The target is an FCD domain-containing protein.

Target sequence: MTADLRRSLLELHRLLLDHQRRQVERISGRMSAAELLQAATEDLRFSWITELFGPIAALDAAHHDGDEAAAERATEQLRALLLEPDPEGGFGRRYLQVLQEEPAVVLVHRDVTAALR

Starting nanobody, numbered sequentially rather than by an antibody scheme: AVQLQASGGGFVQPGGSLRLSCAASGFLPSIFYMGWFRQAPGKEREFVSAIFLLDGSAYYADSVKGRFTISRDNSKNTVYLQMNSLRAEDTATYYCAAKSARTRNGPRPKDYWGQGTQVTVSS

Here is the predicted structure of the unmutated complex.
């Protein structure tokens, strides 16, 4: 995984968490830092973002271990999620909606997809 | 299993500084964050700070913002809590904690706790 891809993936994940935090806070009121950490790990409203976290973490681990086959599998998972998001899938539906609403996410999406090709 | 070893506690005067360390052993690929909680006698355990292991984002309880800094080493298996401008109310047992993320079709997120390290701020 190149340094540019890693940076862009991490930035994308952070932006999605921030977006979801803002959506929840509009309905339920401000979240403390502790509440955010609990929600990001356990709350179903954040679980669609965990679908992106998983392959990023797997790619990072595969790179650390020198496991090329695992790296390729994680990369293909990222391509499937990000290059052609499924509009009816758990991640893809929400991701495509965020791309319509968040210019910052669109910019990072372009960086990530260029690096994944 | 993940095991956490906290160290660095001690006695310090108000206004002083301490640095806590938490070393993790065991396999950590699913750990979402590591952080610190504290518990004073007669009080409930409270969140202090955490850092996301993937991207290094740091989070703080309001009571410690600006005074405490959490960081991690390059190997991502040790986190530190730099505690500056310490006050009497910071006196507590500090616990290192780690938490895994919920994965699709995976087990529930797990909490891992280390042994506490005592921080005492007293004149």
């Amino acid at each position: 995984m190149t340094a540019d891809l890693r940076r862009s993936l991490l930035e994308l994940h952070r932006l999605l968490l921030d977006h979801q935090r803002r959506q929840v806070e509009r309905i339920s009121g401000r979240m403390s830092a502790a509440e955010l950490l609990q929600a990001a790990t356990e709350d179903l409203r954040f679980s669609w973002i965990t679908e992106l976290f998983g392959p990023i973490a797997a790619l990072d681990a595969a790179h650390h271990d020198g496991d090329e086959a695992a790296a390729e599998r994680a990369t293909e998972q990222l391509r499937a999620l990000l290059l052609e998001p499924d509009p009816e899938g758990g991640f893809g539906r929400r991701y495509l909606q965020v791309l319509q609403e968040e210019p910052a996410v669109v910019l990072v999406h372009r960086d990530v997809t260029a690096a994944l090709r | 299993a993940v095991q956490l070893q906290a160290s660095g506690g001690g006695f310090v005067q108000p206004g002083g500084s301490l640095r806590l360390s938490c070393a993790a052993s065991g396999f950590l690929p699913s750990i979402f964050y590591m952080g610190w909680f504290r518990q004073a006698p007669g009080k409930e355990r409270e969140f202090v700070s955490a850092i996301f292991l993937l991207d290094g984002s740091a989070y703080y309880a309001d009571s410690v913002k600006g005074r405490f800094t959490i960081s991690r080493d390059n190997s991502k298996n040790t986190v530190y809590l730099q505690m500056n401008s310490l006050r009497a109310e910071d006196t507590a047992t500090y616990y290192c904690a780690a938490k895994s993320a919920r994965t699709r079709n995976g087990p529930r997120p797990k909490d891992y706790w280390g042994q506490g390290t005592q921080v005492t701020v007293s004149s």

Every structure and every effect on binding described here was computed, not measured.

## Trial 1

The first variant was p.Leu54Ser + p.Lys99Leu. Binder Leu54, in CDR2, lay against target Leu10, Phe53 and Ile56, while Lys99, in CDR3, touched target Thr41 and formed a salt bridge with Glu42. The predicted binding verdict was strongly unfavorable, and the starting design remained the current lead. No reliable pose emerged. Losing hydrophobic contact, the charge pair or both could have been responsible.

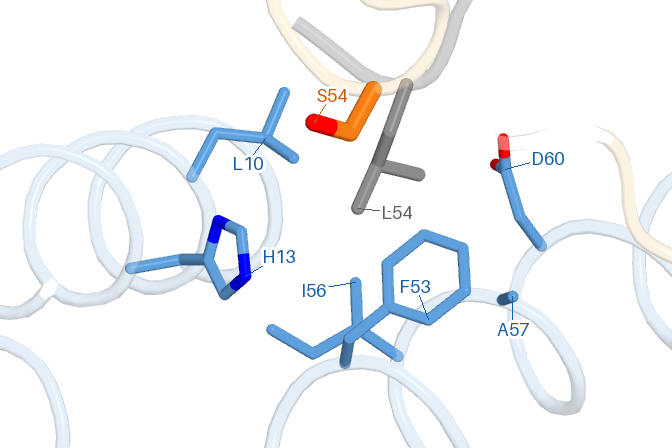
Binder p.Leu54Ser, overlaid on the earlier pose near target Leu10, Phe53 and Ile56, with the old side chain gray, the new one orange and target residues blue. Here and below, any dashes link polar atoms that lie close in one sampled model; a bond that most other predictions lack is treated as absent in the text.

## Trial 2

Next came p.Phe32Leu + p.Lys99His. Binder Phe32, in CDR1, nestled among target His13, Ala40, Thr41 and Phe53, and Lys99 paired with target Glu42. The prediction was a large regression from the current lead. The binder could not be placed with confidence. Leucine offers less surface than phenylalanine, and mostly neutral histidine probably replaced lysine's charge poorly.

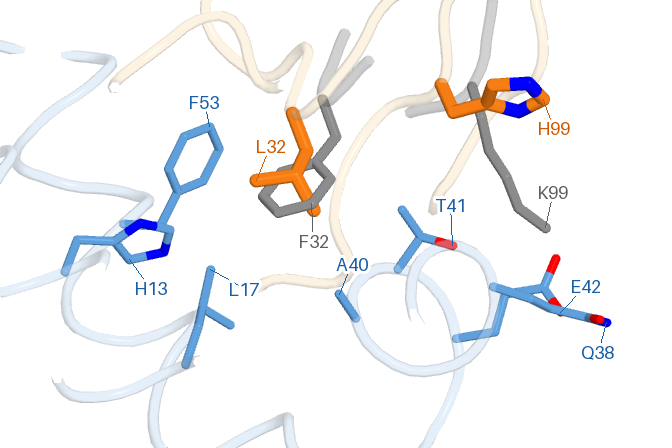
Binder p.Phe32Leu + p.Lys99His near target His13, Thr41, Glu42 and Phe53.

## Trial 3

A single change, p.Arg104Tyr, was made in CDR3, where the arginine only grazed target Glu51. The computed outcome for binding was essentially no change, and the mutation was not kept. Tyrosine rested more fully against Glu51, perhaps trading charge attraction for packing of similar value.

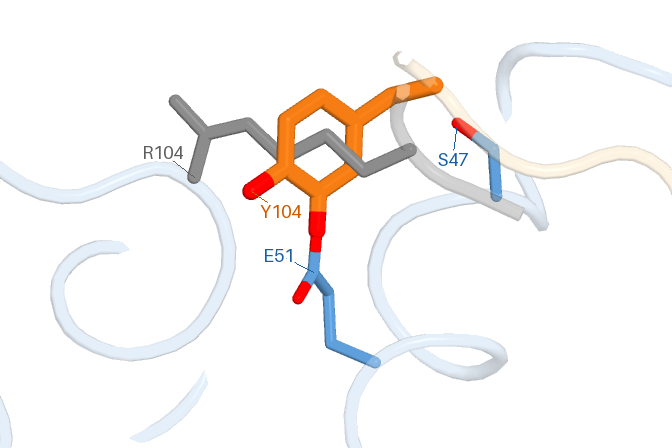
Binder p.Arg104Tyr near target Ser47 and Glu51, with the old binder overlaid on the new pose.

## Trial 4

The pair p.Leu54Ile + p.Pro109His altered the binder leucine facing target Leu10, Phe53 and Ile56, and a CDR3 proline resting on target Glu42. The variant was predicted to underperform the current lead by a wide margin. Its pose was uncertain, so isoleucine's different branching and histidine's bulk were only possible explanations.

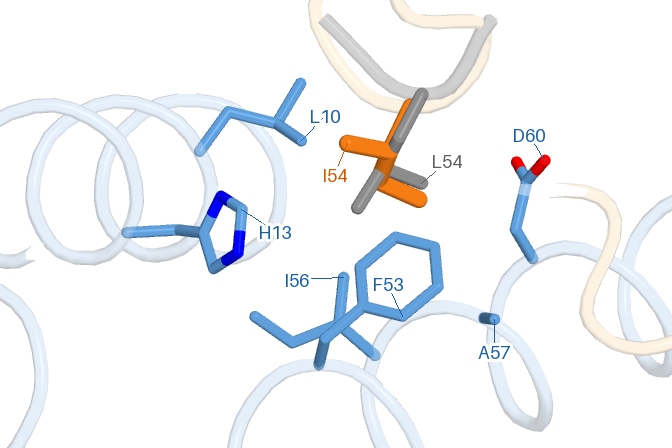
Binder p.Leu54Ile near target Leu10, Phe53 and Ile56.

## Trial 5

Both mutations in p.Asp55Lys + p.Ser57Arg fell in CDR2, where Asp55 touched target Leu10 and Ser57 just reached target Arg14. The modelled verdict on binding was unfavorable. There was no dependable pose, but placing two positive side chains near Arg14 may have caused repulsion.

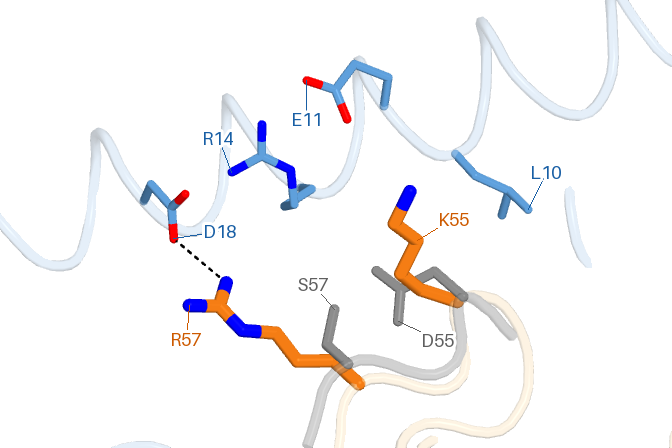
Binder p.Asp55Lys + p.Ser57Arg near target Leu10, Glu11, Arg14 and Asp18.

## Trial 6

In p.Phe32Leu + p.Leu54Met, the two binder residues that shared target Phe53 were replaced together. This registered as a steep predicted regression, without a trustworthy pose. Both replacements were still hydrophobic, which suggested that side-chain shape mattered at one or both positions.

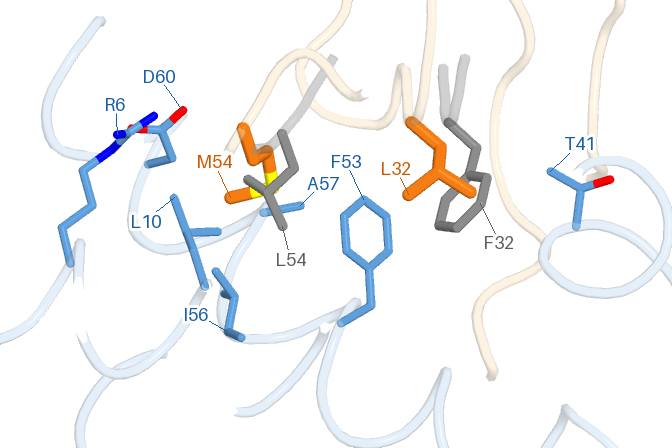
Binder p.Phe32Leu + p.Leu54Met near target Leu10, Thr41, Phe53 and Ile56.

## Trial 7

The binder received p.Ala50Ile + p.Asp55Ile in CDR2, where Ala50 touched target Leu37 and Asp55 touched target Leu10. The expected outcome for binding was a sharp decline. The pose was unresolved. Isoleucine might have crowded a space that suited alanine, although this trial could not separate the two mutations.

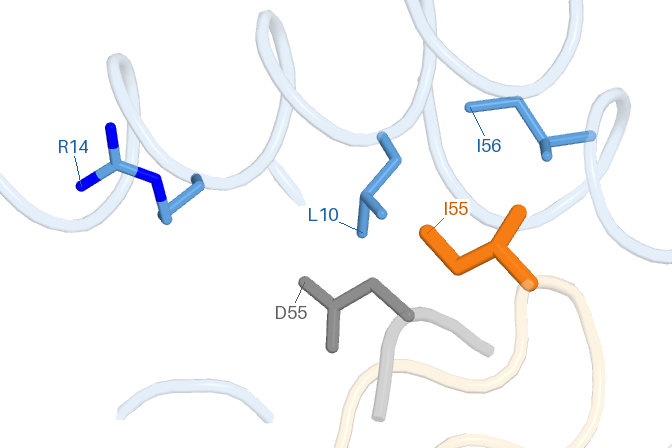
Binder p.Asp55Ile near target Leu10, Arg14 and Ile56.

## Trial 8

This trial assessed p.Tyr59Met + p.Arg102His. Binder Tyr59, in CDR2, covered target Ala33, Leu36 and Leu37, and Arg102, in CDR3, shared a backbone-to-backbone hydrogen bond with target Thr41. In the prediction, the variant underperformed the current lead. Met59 kept the same partners, His102 made a backbone hydrogen bond to target Thr50 instead, and binder Leu54 reached target Ala57. The lost ring or the displaced bond may explain the decline.

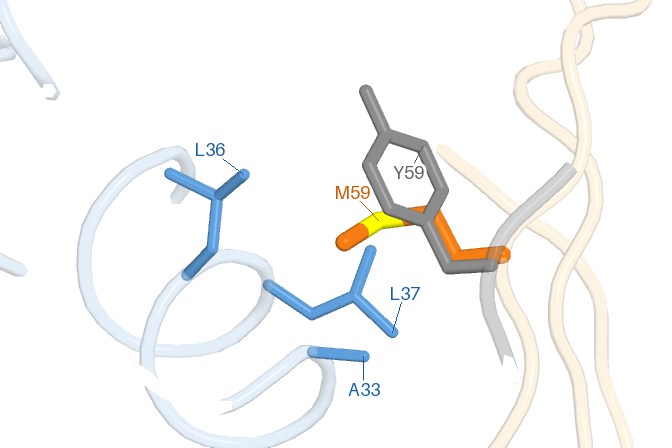
Binder p.Tyr59Met near target Ala33, Leu36 and Leu37.

## Trial 9

With p.Pro109Arg, a positive side chain replaced the binder proline lying against target Glu42. The computed binding verdict was strongly unfavorable. No convincing pose was found. An opposite charge nearby does not guarantee a useful salt bridge, and arginine may simply have been too large here.

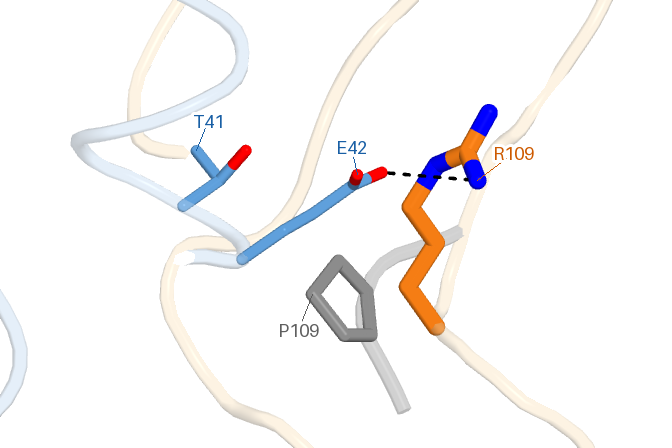
Binder p.Pro109Arg near target Thr41 and Glu42.

## Trial 10

The mutation p.Arg102Pro replaced the binder residue whose backbone bonded to target Thr41. The result was a predicted regression from the current lead. Proline touched target Thr41 and Thr50, but the bond disappeared, as did the contacts of binder Tyr33 with Thr41 and binder Pro109 with Glu42. Proline lacks an amide hydrogen and restricts the backbone, so it plausibly disturbed the loop's fit.

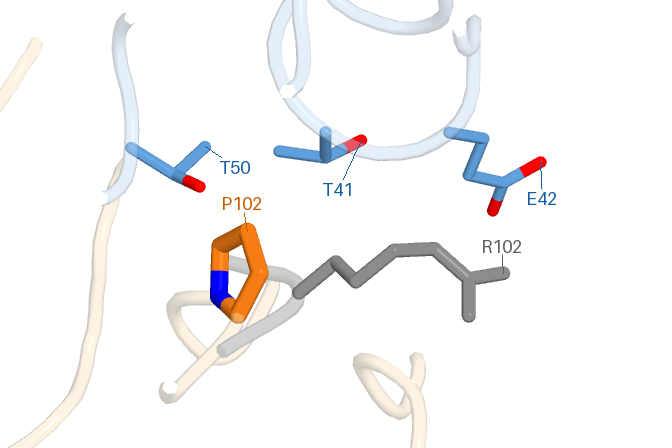
Binder p.Arg102Pro near target Thr41, Glu42 and Thr50.

## Trial 11

Two changes were made, p.Tyr33Phe + p.Leu54Phe. Binder Tyr33, in CDR1, leaned on target Leu37 and Thr41, and Leu54 on target Leu10, Phe53 and Ile56. The modelled outcome for binding was a decline. Phe33 retained its partners, whereas Phe54 lost Ile56. The missing hydroxyl or a poorly fitting ring at position 54 could have contributed.

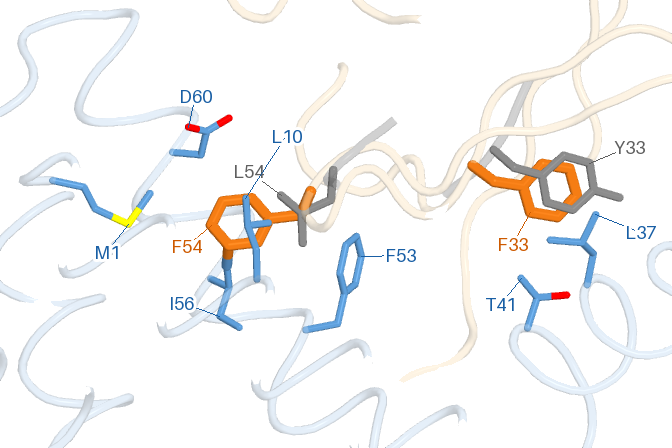
Binder p.Tyr33Phe + p.Leu54Phe near target Leu10, Leu37, Thr41 and Phe53.

## Trial 12

The combination p.Asp55Ile + p.Pro109Ala changed the binder's contacts with target Leu10 and Glu42, respectively. It was predicted to outperform the starting design and became the current lead. Ile55 spread across target Leu10, His13 and Arg14, and Ala109 touched target Thr41 as well as Glu42, although binder Tyr59 lost target Leu37. Broader nonpolar packing probably helped, but neither mutation could be credited alone. The result also pointed suspicion at p.Ala50Ile in trial 7.

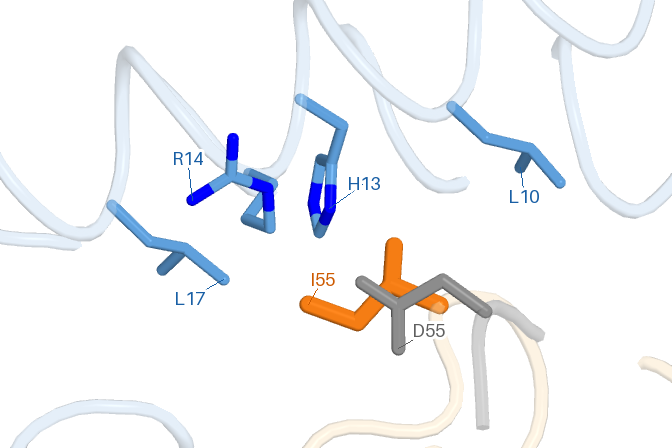
Binder p.Asp55Ile near target Leu10, His13, Arg14 and Leu17.

## Trial 13

On this new background, p.Ala101Pro replaced a CDR3 alanine that touched target Thr41. The verdict on predicted binding was strongly unfavorable. Proline added target Thr50 and Phe53, while binder Phe52 lost target Leu17 and binder Lys99 lost a hydrogen bond to target Gln38. These mixed changes did not clearly explain so large a drop; strain in the surrounding loop was one possibility.

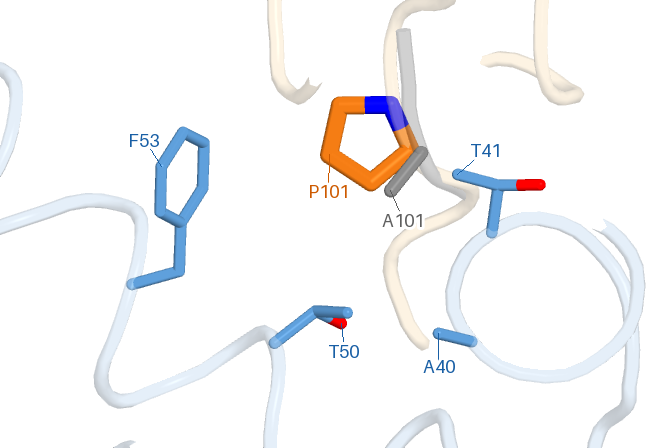
Binder p.Ala101Pro near target Thr41, Thr50 and Phe53.

## Trial 14

Here p.Tyr33Phe was tested alone, removing the hydroxyl from the binder ring beside target Leu37 and Thr41. It was computed as a regression from the current lead. Both contacts survived, and binder Leu54, Tyr59 and Arg104 even gained target Asp60, Leu37 and Gly90, respectively. The hydroxyl apparently mattered, though the contacts did not show why.

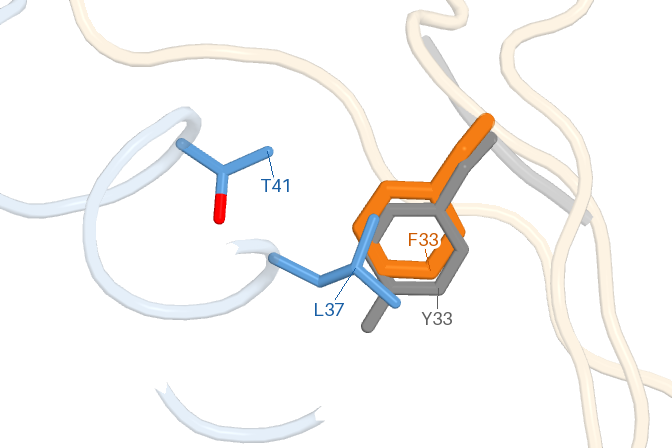
Binder p.Tyr33Phe near target Leu37 and Thr41.

## Trial 15

The binder was given p.Tyr33Trp + p.Ala109Lys. Both original residues touched target Thr41, with Tyr33 also on target Leu37 and Ala109 on target Glu42. Predicted binding declined steeply. Lys109 formed a salt bridge with Glu42, but neither new residue reached Thr41, which also lost its contact with binder Ala101 and its backbone bond to binder Arg102. Despite some new packing elsewhere, the larger side chains may have pushed the loops away from this threonine.

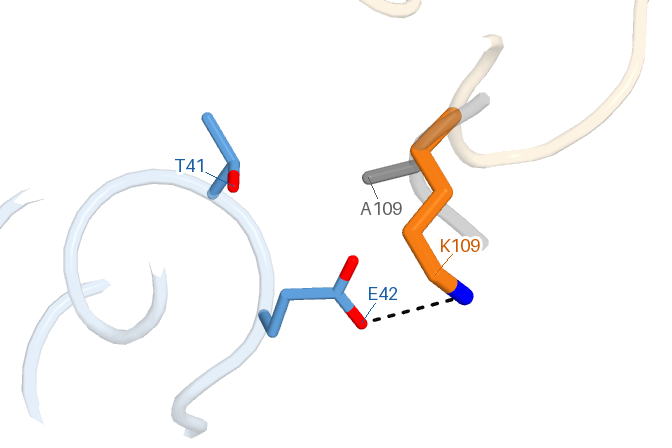
Binder p.Ala109Lys near target Thr41 and Glu42.

## Trial 16

The pair p.Ser100Glu + p.Ala101Pro altered neighbors in CDR3, where Ser100 brushed target Thr41 and Ala101 sat against it. The variant outperformed the current lead in the prediction, and both mutations were carried forward.

Pro101 again met target Thr41, Thr50 and Phe53, while Glu100 hardly touched the target. Binder Arg102 gained a salt bridge with target Glu42, although binder Lys99 lost packing and its hydrogen bond. Only Glu100 distinguished this variant from trial 13, so it seemed to act indirectly, perhaps by helping the loop accommodate proline. It was never tested alone.

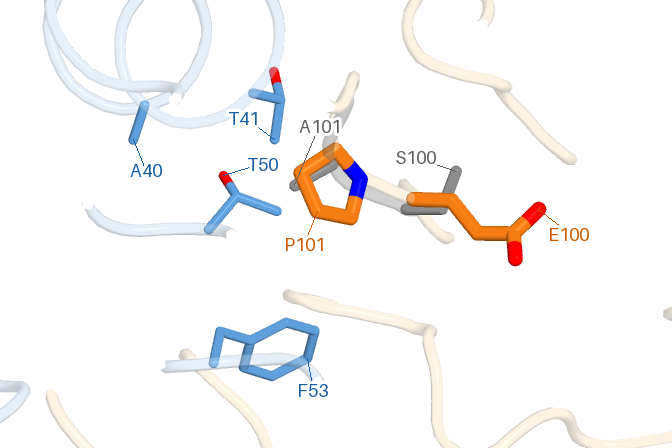
Binder p.Ser100Glu + p.Ala101Pro near target Ala40, Thr41, Thr50 and Phe53.

## Trial 17

The mutation p.Arg102Ile removed a binder arginine that now touched target Leu44, paired with Glu42 and made backbone hydrogen bonds to Thr41 and Thr50. The modelled binding verdict was strongly unfavorable. Isoleucine preserved those hydrogen bonds and added packing on target Thr41 and Ser47, but Glu42 lost its salt bridges to both position 102 and binder Arg108. Extra packing apparently could not replace a long, positive side chain beside this acidic residue.

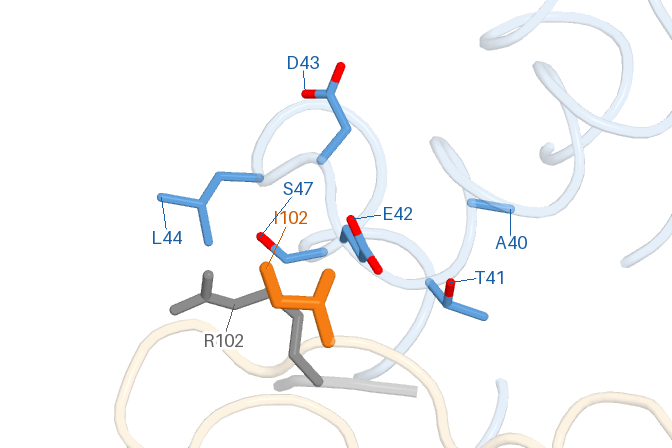
Binder p.Arg102Ile near target Thr41, Glu42, Leu44 and Ser47.

## Trial 18

In CDR2, p.Phe52Ile replaced a ring that contacted target Leu17 and Leu37. The prediction was a large improvement, making this variant the current lead. Ile52 kept only Leu37, while binder Lys99 regained its hydrogen bond to target Gln38 and its packing on Thr41 and Glu42. The smaller side chain may have let the binder settle more comfortably, even though other contacts were lost, including the salt bridge from binder Arg102 to Glu42.

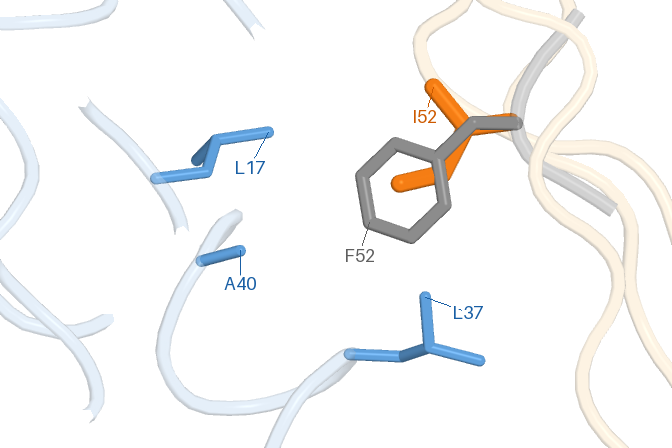
Binder p.Phe52Ile near target Leu17, Leu37 and Ala40.

## Trial 19

The changes p.Leu54Trp + p.Arg102Met were made together. Binder Leu54 touched target Leu10, Phe53, Ile56 and Asp60, and Arg102 engaged target Thr41, Glu42 and Leu44. The computed outcome for binding was a decline. Trp54 extended to target Met1, Arg6, Leu9 and His13 but left Phe53. Met102 kept arginine's contacts without its charge, and binder Lys99 lost its bond to target Gln38. Either mutation could have outweighed the added surface.

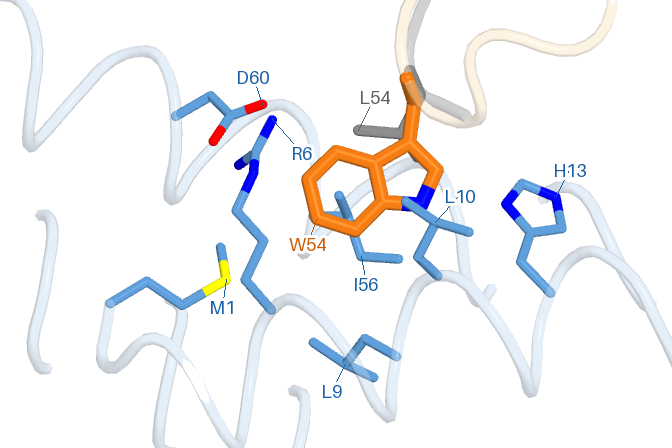
Binder p.Leu54Trp near target Arg6, Leu10, His13, Ile56 and Asp60.

## The final design

The best design came from trial 18, and its predicted binding was far better than that of the start, with a confidently modelled interface. It carried p.Phe52Ile + p.Asp55Ile + p.Ser100Glu + p.Ala101Pro + p.Pro109Ala.

Final sequence: AVQLQASGGGFVQPGGSLRLSCAASGFLPSIFYMGWFRQAPGKEREFVSAIILLIGSAYYADSVKGRFTISRDNSKNTVYLQMNSLRAEDTATYYCAAKEPRTRNGPRAKDYWGQGTQVTVSS

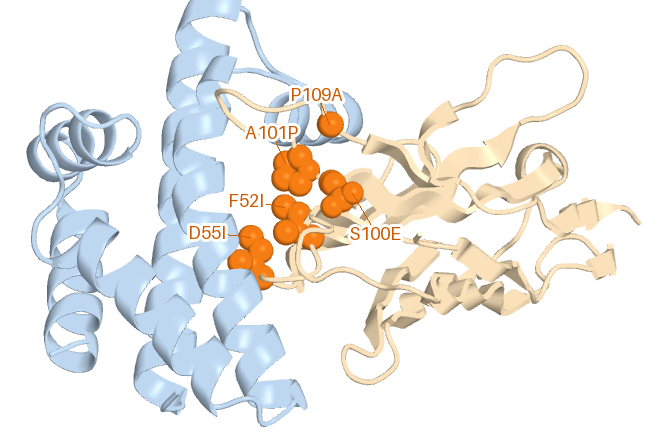
The whole final complex, with the target pale blue, the binder pale orange and side chains that differ from the start as orange spheres.

The predictions favored closely fitting hydrophobic side chains against the target's helices. Binder Phe32, Leu54 and Pro101 gathered around target Phe53, with the proline favored only alongside Glu100. Binder Ile55 covered target Leu10, His13 and Arg14. Target Leu37 was surrounded by binder Tyr33, framework Phe47, Ile52 and Tyr59, and single mutations supported tyrosine at 33 and isoleucine at 52 over phenylalanine.

Around target Thr41 and Glu42, the predictions favored a binder with Lys99 for its salt bridge, Arg102 with its backbone hydrogen bond, and a small residue at 109. They disfavored proline or isoleucine at 102 and every variant with a bulky residue at 109. Variants that replaced Phe32, Ala50, Leu54, Tyr59 or Lys99 also fared worse, although always with a second mutation present. Adding contacts or charge pairs at the expense of the existing fit was generally a poor trade in these predictions.